The target was phosphoribosyl-ATP pyrophosphatase from Corynebacterium.

Target sequence: MVVNIMKAILWDMDGTLVDTEPLWGIATYEMSEAMGRRISPEVRELTVGGTTENTVRLCANFADLHLSEDDVTHWVQWMFRRVGQLFDTKLPFRPGVTTVLQEALDAGIPMALVTNTARVLTDQALKTIGRRYFEVTVCGDEVSEGKPAPDIYYAASTQLGLHPDDCLVFEDSRTGMTAAYTAGCRVVGVPTDSDLDTPREVPLLRDLTGGEADLSAFNLGRVRNLYVNYPQR

Starting nanobody (VHH), with both chains numbered sequentially as shown: DVQLVESGGGLVQAGGSLRLSCAASGFTIEESATYWGRQAPGKGREWVSGIIPFDDFAAYASSVKGRFTISRDNAKNTLYLQMNNLKPEDTALYYCAKNEDGDPDKEYWGQGTQVTVSS

Folding the sequences together gives this model.
């Protein structure tokens, strides 16, 4: 009789709904070229997962380019504009995501988009992703502490009027998985990189399915089963 | 086919000015990060100035800051370098460059235009 039913799906954006990291890569290399020294792939890896300001400073440092604080602010704003433009033309969904989004919408399952990305970029991405899917969107600049703190997932579940444990979360990153798990959500990790260091407590899609790294073979029924069969701890 | 063709070099007295042009084809210059470099006789290549896509924001090597201005004309698909208050140490072959989108290890360069500054 008492069966926990999935009442919402909470989606991380970058690397989960859409493959944004290559677009950040394009913009980052373009900025580093304009600064006078193209960053190496190793330096590019150091920029992944950091703030845009950190990326600006790393690129400038690599080029031995001194930036005033106003210059840093300008390059950060420019990066946001450039990435936003790339989102308009080159933003691909991860495999299987659109099927699950549409089926959940058709079934009346509320969804939220939950991201460390700032509102201005998230709104740009939502033009491509589709605002219609999400009853709630929560961005990194709208909470006191972003992922890995749980604040952003508390904000999403609260705005939906739900307990975190009522929500299934998809997340691709260690920081996001940590945030969702800490909030008490049922989070399934969907990292693109099979060697990614992930929280021990968070089940990965590939382990729950015997090797499936993405949602390409998923429908809403399989998504509901991830929630219902979520490992109890 | 990506091509970059520099022009506008020449002989100029110290304190003079020159404006270099880099005509681009095979890509849209506004949408790409591009830069000017130079190579003095017997020296390696030196970065001079870069400009980022879709903005006039630019960066300059310390040796040219305040004297050189990078710009572009998107309608002509052309990159410019305005060089003022030229010094003998500015003597070099000047070239423009860009990287291939999505491939940081592949660069396109022009053949260059010679700037010679006499004292």
């Amino acid at each position: 009789m008492v069966v926990n039913i999935m009442k919402a799906i909470l989606w991380d954006m970058d690397g989960t709904l859409v493959d944004t990291e290559p677009l950040w890569g394009i913009a980052t290399y373009e900025m580093s070229e304009a600064m006078g020294r193209r960053i190496s792939p190793e330096v590019r890896e150091l920029t992944v997962g950091g703030t845009t300001e950190n990326t600006v400073r790393l690129c400038a440092n690599f080029a031995d380019l001194h930036l005033s604080e106003d210059d840093v602010t300008h390059w950060v704003q420019w990066m946001f504009r450039r990435v936003g433009q790339l989102f308009d033309t080159k933003l691909p969904f991860r495999p299987g995501v659109t099927t699950v989004l549409q089926e959940a919408l058709d079934a009346g399952i509320p969804m939220a988009l939950v991201t460390n990305t700032a509102r201005v970029l998230t709104d740009q991405a939502l033009k491509t992703i589709g605002r219609r899917y999400f009853e709630v969107t929560v961005c990194g600049d709208e909470v006191s502490e972003g992922k890995p703190a749980p604040d952003i997932y508390y904000a999403a579940s609260t705005q939906l009027g739900l307990h975190p444990d009522d929500c299934l979360v998809f997340e691709d990153s260690r920081t996001g998985m940590t945030a969702a798990y800490t909030a008490g959500c049922r989070v399934v990790g969907v990292p693109t990189d099979s060697d990614l260091d992930t929280p021990r407590e968070v089940p990965l899609l590939r382990d729950l399915t015997g090797g499936e790294a993405d949602l390409s073979a998923f429908n809403l029924g399989r998504v509901r089963n991830l929630y219902v069969n979520y490992p109890q701890r | 086919d990506v091509q970059l063709v520099e022009s506008g070099g020449g002989l100029v007295q110290a304190g003079g000015s020159l404006r270099l042009s880099c005509a681009a084809s095979g890509f849209t210059i506004e949408e790409s990060a591009t830069y000017w470099g130079r190579q003095a006789p017997g020296k390696g290549r030196e970065w001079v100035s870069g400009i980022i896509p879709f903005d006039d924001f630019a960066a300059y090597a310390s040796s040219v800051k305040g004297r050189f201005t990078i710009s572009r004309d998107n309608a002509k698909n052309t990159l410019y370098l305005q060089m003022n208050n030229l010094k003998p140490e500015d003597t070099a072959l000047y070239y423009c460059a860009k990287n291939e989108d999505g491939d940081p290890d592949k660069e396109y360069w022009g053949q260059g235009t010679q700037v010679t500054v006499s004292s």

All structures and binding changes described here were predicted by computer, and none was measured in the lab.

## Mutant 1: I52P/G102D

Compared with the starting nanobody, the predicted binding outcome for I52P/G102D was a large gain. In CDR2, I52 had rested against the target's helical residues A34, W75 and W78, and proline kept the same partners. Position 102, in CDR3, made no steady contact as either glycine or aspartate.

The contacts therefore did not explain the gain. Proline may have stiffened CDR2 while still offering a nonpolar surface to the tryptophans, but neither change was tested alone. Both were carried forward into the parent sequence, the best design so far.

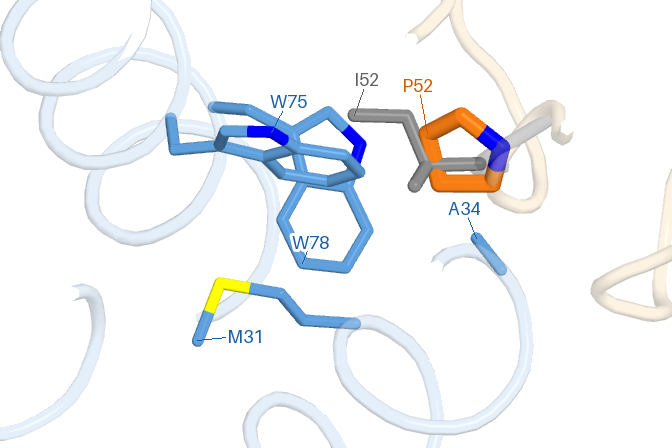
I52P beside target M31, A34, W75 and W78, with the old side chain in gray, the new one in orange and target residues in blue. Throughout, dashed lines are the polar contacts of just the one model drawn; only those that persist from model to model count as bonds in the text.

## Mutant 2: F57G

With F57G, the modelled interaction with the target was essentially unaffected. The CDR2 phenylalanine had lain against target H74 and W75, whereas glycine only grazed H74 and R81. Binder P53 also lost its backbone hydrogen bond to target W78, and binder F54 lost contact with target Q85. Removing a whole ring had little net effect, which suggested that it contributed little despite sitting at the interface. The parent sequence was kept.

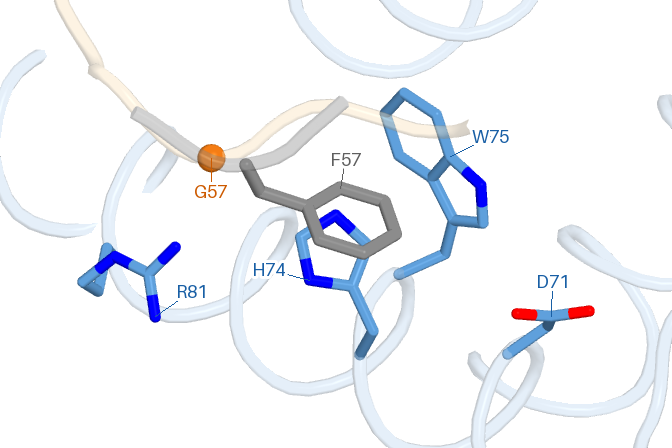
F57G with target D71, H74, W75 and R81.

## Mutant 3: P53R

P53R was predicted to be strongly affinity-reducing. In CDR2, P53 had touched target E30 and W78, with a backbone hydrogen bond to the latter. With arginine, the nanobody could not be placed reliably on the target, so there were no new contacts to interpret. Replacing a compact, rigid residue with a long cation may have crowded the site or loosened the loop. The change was dropped.

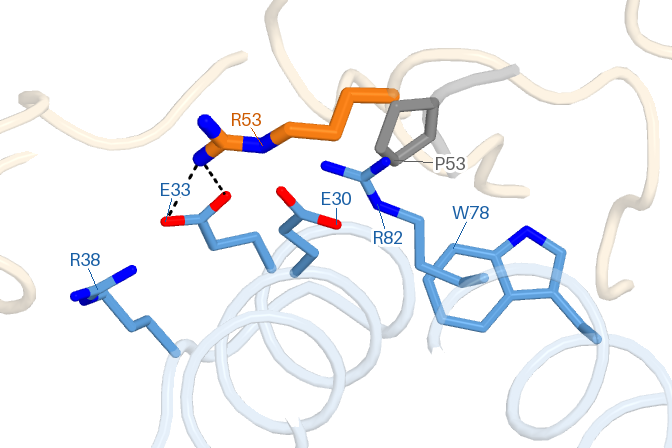
P53R with target E30, E33, R38, W78 and R82.

## Mutant 4: P52F/P53Y

Against the parent sequence, the computed outcome for P52F/P53Y was a large loss. Between them, the CDR2 prolines had contacted target E30, A34, W75 and W78. In the mutant the nanobody shifted, putting F52 against target L162 and H163, and Y53 against target G161. Binder A33 left target A34, and framework W47 left target M35 and G36. The original site probably could not accommodate both aromatic rings, though their separate effects were unknown. Neither was kept.

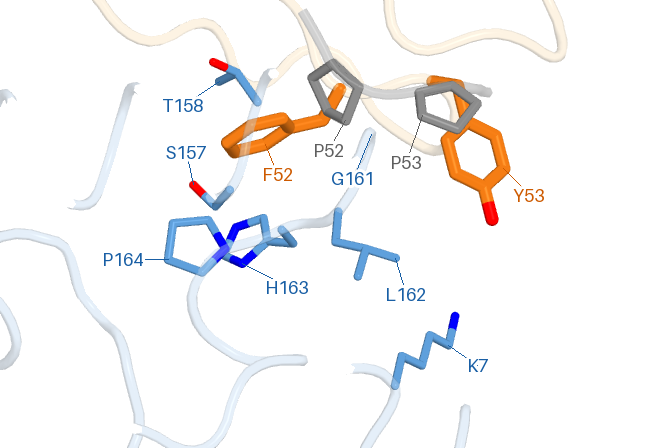
P52F/P53Y, with the old binder laid onto the new pose near target K7, S157, T158, G161, L162, H163 and P164.

## Mutant 5: Y35E/F57Q

Y35E/F57Q left the predicted interaction about where it was. In CDR1, Y35 had leaned on target G36, while glutamate only brushed E33 and G36. Binder Q57 retained the phenylalanine's contacts with target H74 and W75 and also reached W78. Nearby, binder F54 picked up target R81, and binder D55 traded its packing against target W78 for a hydrogen bond. The changes may each have been minor, or may have offset one another. The parent sequence stayed.

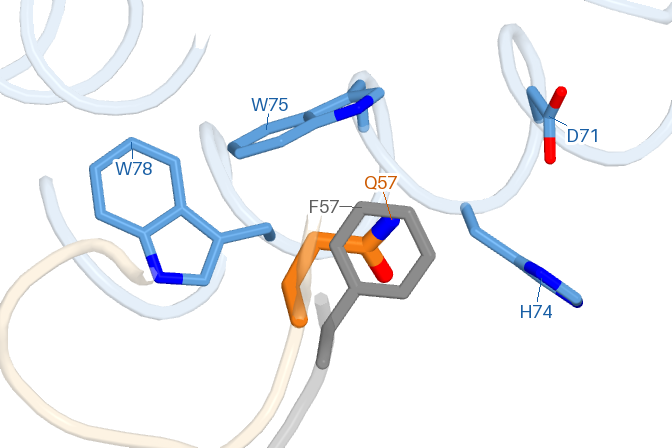
F57Q with target D71, H74, W75 and W78.

## Mutant 6: F57A

F57A was modelled as roughly affinity-neutral. Alanine gave up the ring's contacts with target H74 and W75 and touched W78 instead. Together with the glycine mutant, this implied that the target helix did not need an aromatic partner at binder position 57. The parent sequence retained F57.

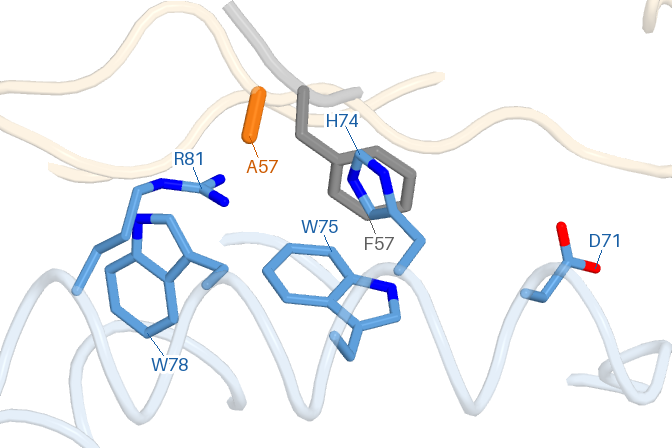
F57A with target D71, H74, W75, W78 and R81.

## Mutant 7: N99F

Relative to the parent sequence, N99F gave a gain in predicted binding. In CDR3, asparagine had contacted target E33 and R38. Phenylalanine kept both and extended along the target loop to G36 and R37. A flat ring can lie against exposed backbone and arginine side chains, so fuller coverage of this loop was a plausible reason.

Elsewhere, backbone hydrogen bonds formed from binder F54 to target Q85 and from binder E100 to target R38, and binder F57 reached target W78. In exchange, binder W47 lost target G36, and binder P53 lost both its packing and its hydrogen bond with target W78. N99F joined the parent sequence.

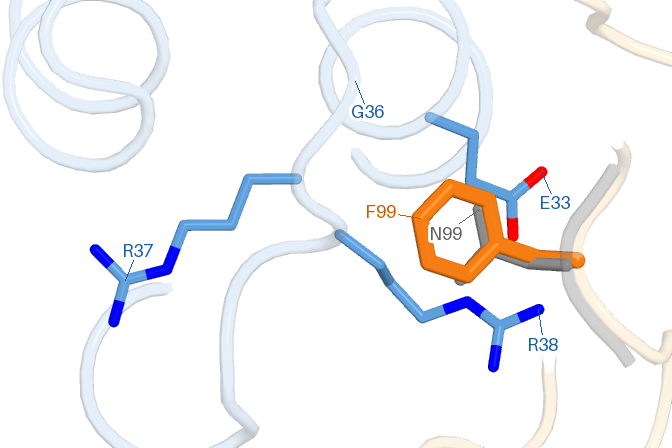
N99F with target E33, G36, R37 and R38.

## Mutant 8: F99Q

With F99Q, interaction with the target was predicted to be disfavoured. Like the earlier asparagine, glutamine touched target E33 and R38 but missed G36 and R37. Binder W47 and P53 recovered their earlier contacts, while binder Y35 lost target G36, binder F57 lost target W78, and binder F54 lost its hydrogen bond to target Q85. A longer amide apparently could not replace the ring's broad surface, and F99 stayed.

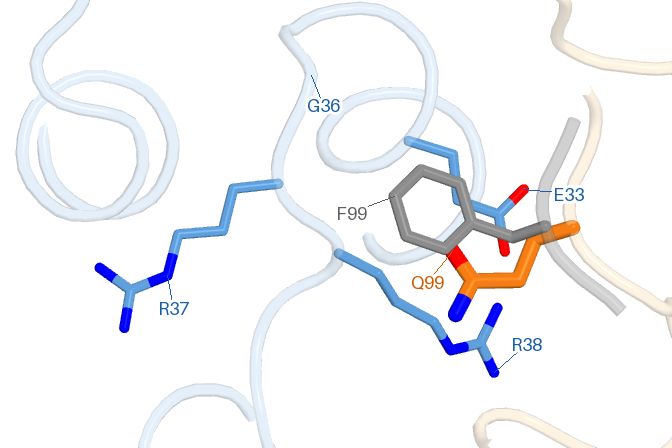
F99Q with target E33, G36, R37 and R38.

## Mutant 9: P53K

P53K was computed to be affinity-reducing. Proline had sat against target E30, but lysine did not pair with that acid. It lay against target R82 instead, bringing positive charges close together, and neighbouring binder F54 lost its backbone hydrogen bond to target Q85. Repulsion may have added to the cost of giving up proline's compact shape. The change was not kept.

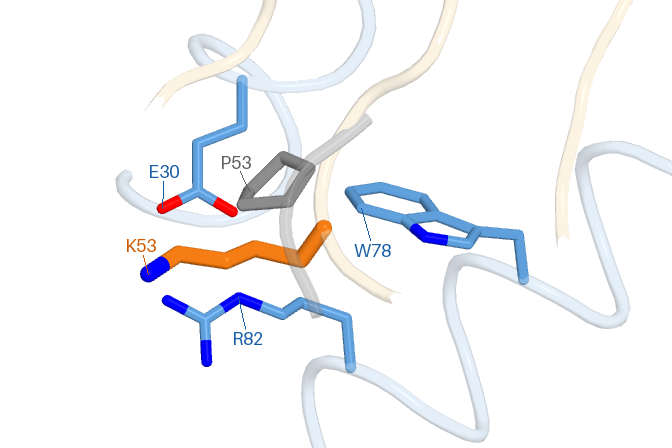
P53K with target E30, W78 and R82.

## Mutant 10: P53H

The predicted binding outcome for P53H was a loss against the parent sequence. Where proline had touched only target E30, histidine contacted and hydrogen-bonded to both E30 and R82. However, binder A33 lost target E30, and the bond from binder F54 to target Q85 disappeared again.

New hydrogen bonds were thus no guarantee of improvement. Every replacement tried at position 53 added bulk and removed proline's backbone restraint, which seemed a better shared explanation than charge. P53 stayed.

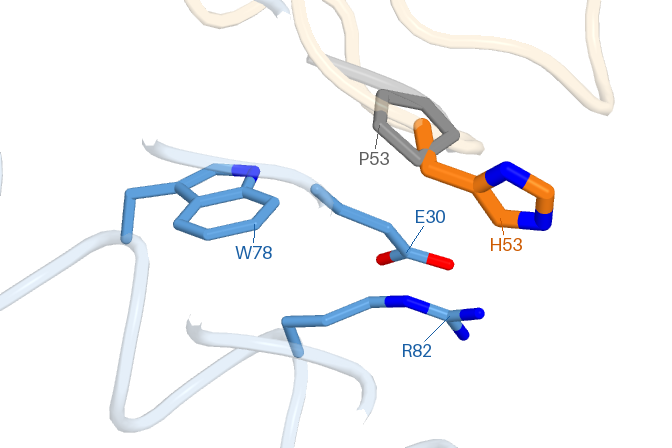
P53H with target E30, W78 and R82.

## Mutant 11: T34L

Under T34L, the modelled interaction was largely unaffected. This CDR1 position made only glancing contact with target A34 as either threonine or leucine, so the extra hydrophobic surface apparently found nothing on the target to cover. The parent sequence was unchanged.

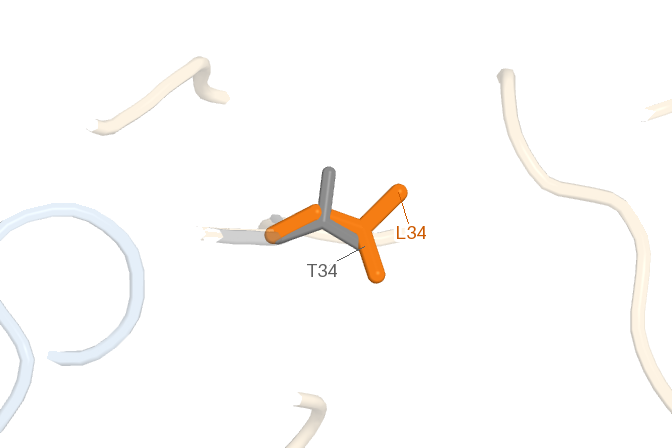
T34L, with no target residue close enough to be drawn.

## Mutant 12: F99R

F99R came out as affinity-reducing in the prediction. Arginine retained contact with target E33 and R38 but lost G36 and R37, and placed its positive charge near that of R38. Binder Y35 lost target G36, and the hydrogen bonds from binder W47 to the backbone of target A34 and from binder F54 to target Q85 disappeared. Renewed contacts of binder W47 with target G36 and binder P53 with target W78 did not compensate.

Since neutral glutamine had also fared worse, losing the ring was the likely common cause, with repulsion a possible extra cost. F99 was retained.

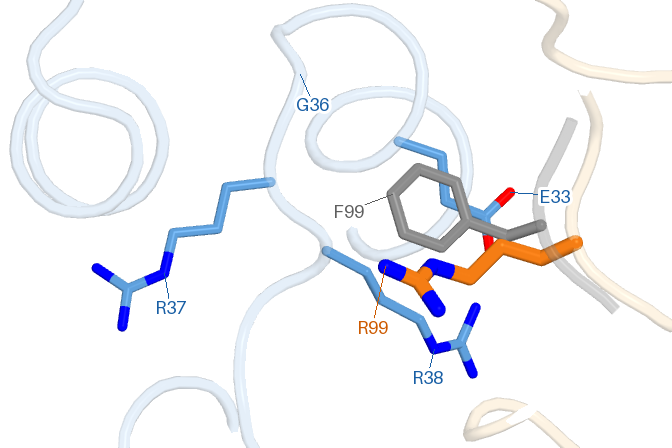
F99R with target E33, G36, R37 and R38.

## Mutant 13: P52I/A59Y

Compared with the parent sequence, P52I/A59Y gave a large loss in computed binding. Isoleucine kept target W75 and W78 but lost proline's contact with A34. Also in CDR2, A59 had touched only target W75, while tyrosine added L67 and D71, with a hydrogen bond to D71. Over in CDR3, P104 lost its backbone hydrogen bond to target R38.

The result fitted the idea that P52 had helped in the first mutant, but the bulky tyrosine could also have disturbed the fit. Both changes were discarded.

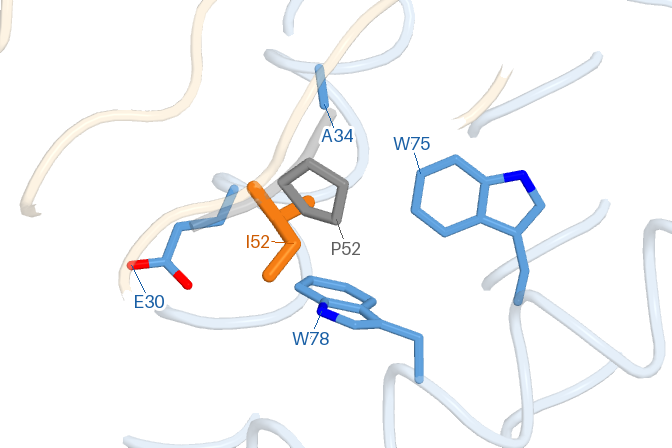
P52I with target E30, A34, W75 and W78.

## Mutant 14: D103Q

With D103Q, interaction with the target was expected to stay about the same. Both aspartate and glutamine at this CDR3 position hydrogen-bonded to target R38 through the binder's backbone, which probably explained why removing the negative charge mattered little. The parent sequence kept D103.

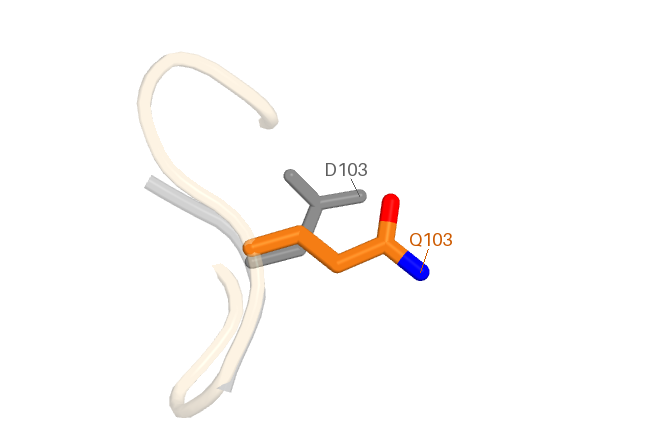
D103Q, with no target residue near enough to be shown.

## Mutant 15: P104Q

P104Q was predicted to be about affinity-neutral. Glutamine preserved this CDR3 position's backbone hydrogen bond to target R38, added a hydrogen bond to the backbone of target I39 and touched target P41. These additions brought no clear benefit, perhaps because greater flexibility offset them. The change was not carried forward.

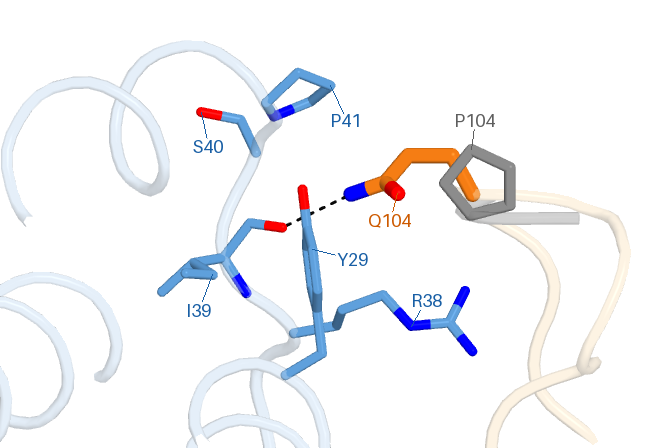
P104Q with target Y29, R38, I39, S40 and P41.

## Mutant 16: G50M/D55W

The modelled binding outcome for G50M/D55W was a large loss relative to the parent sequence. In CDR2, G50 had just skimmed target A34, while D55 had rested on target W78 and formed a salt bridge with R81. No dependable binding arrangement emerged for the mutant. Tryptophan could not make that salt bridge, and methionine may have lacked room, but the effects could not be separated. Neither change was kept.

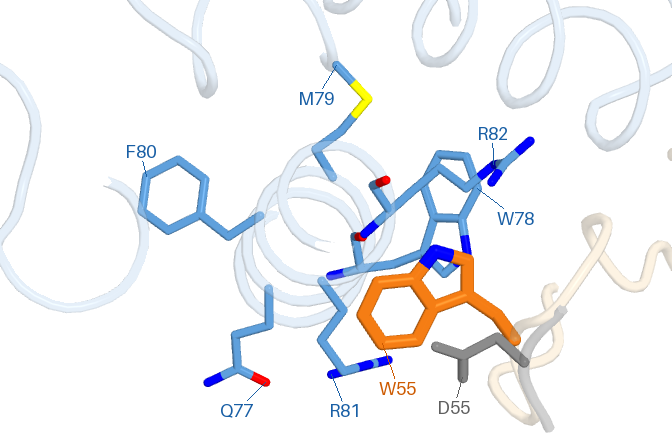
D55W, with the mutant laid onto the earlier design's pose beside target Q77, W78, M79, F80, R81 and R82.

The best design overall was mutant 7, carrying I52P/N99F/G102D, and it was predicted to bind far better than the start, with a confidently modelled interface.

Final sequence: DVQLVESGGGLVQAGGSLRLSCAASGFTIEESATYWGRQAPGKGREWVSGIPPFDDFAAYASSVKGRFTISRDNAKNTLYLQMNNLKPEDTALYYCAKFEDDDPDKEYWGQGTQVTVSS

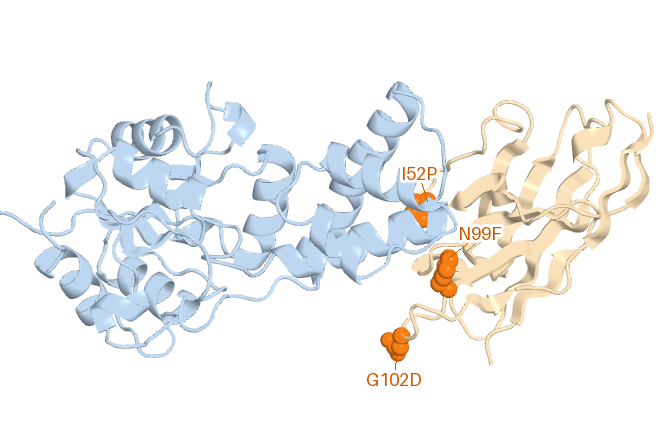
The whole final complex, with the target in pale blue, the binder in pale orange and the side chains changed by I52P/N99F/G102D as orange spheres.

For this target, the predictions favoured compact CDR2 residues against the helices and an aromatic CDR3 residue against the adjoining loop. Binder P52 met target A34, W75 and W78, although its benefit was never isolated, and binder P53 met target E30. Phenylalanine at binder position 99 covered target G36, R37 and R38 and outperformed asparagine, glutamine and arginine. Supporting contacts included framework W47 against target M35, a salt bridge from binder D55 to target R81, and CDR3 backbone hydrogen bonds to target R38.

Binder positions 34, 57, 103 and 104 tolerated the replacements tried. The predictions argued against large or positively charged residues at binder position 53 and polar ones at 99. On the less direct evidence of paired changes, they also argued against adding bulk at binder positions 50, 52, 55 and 59.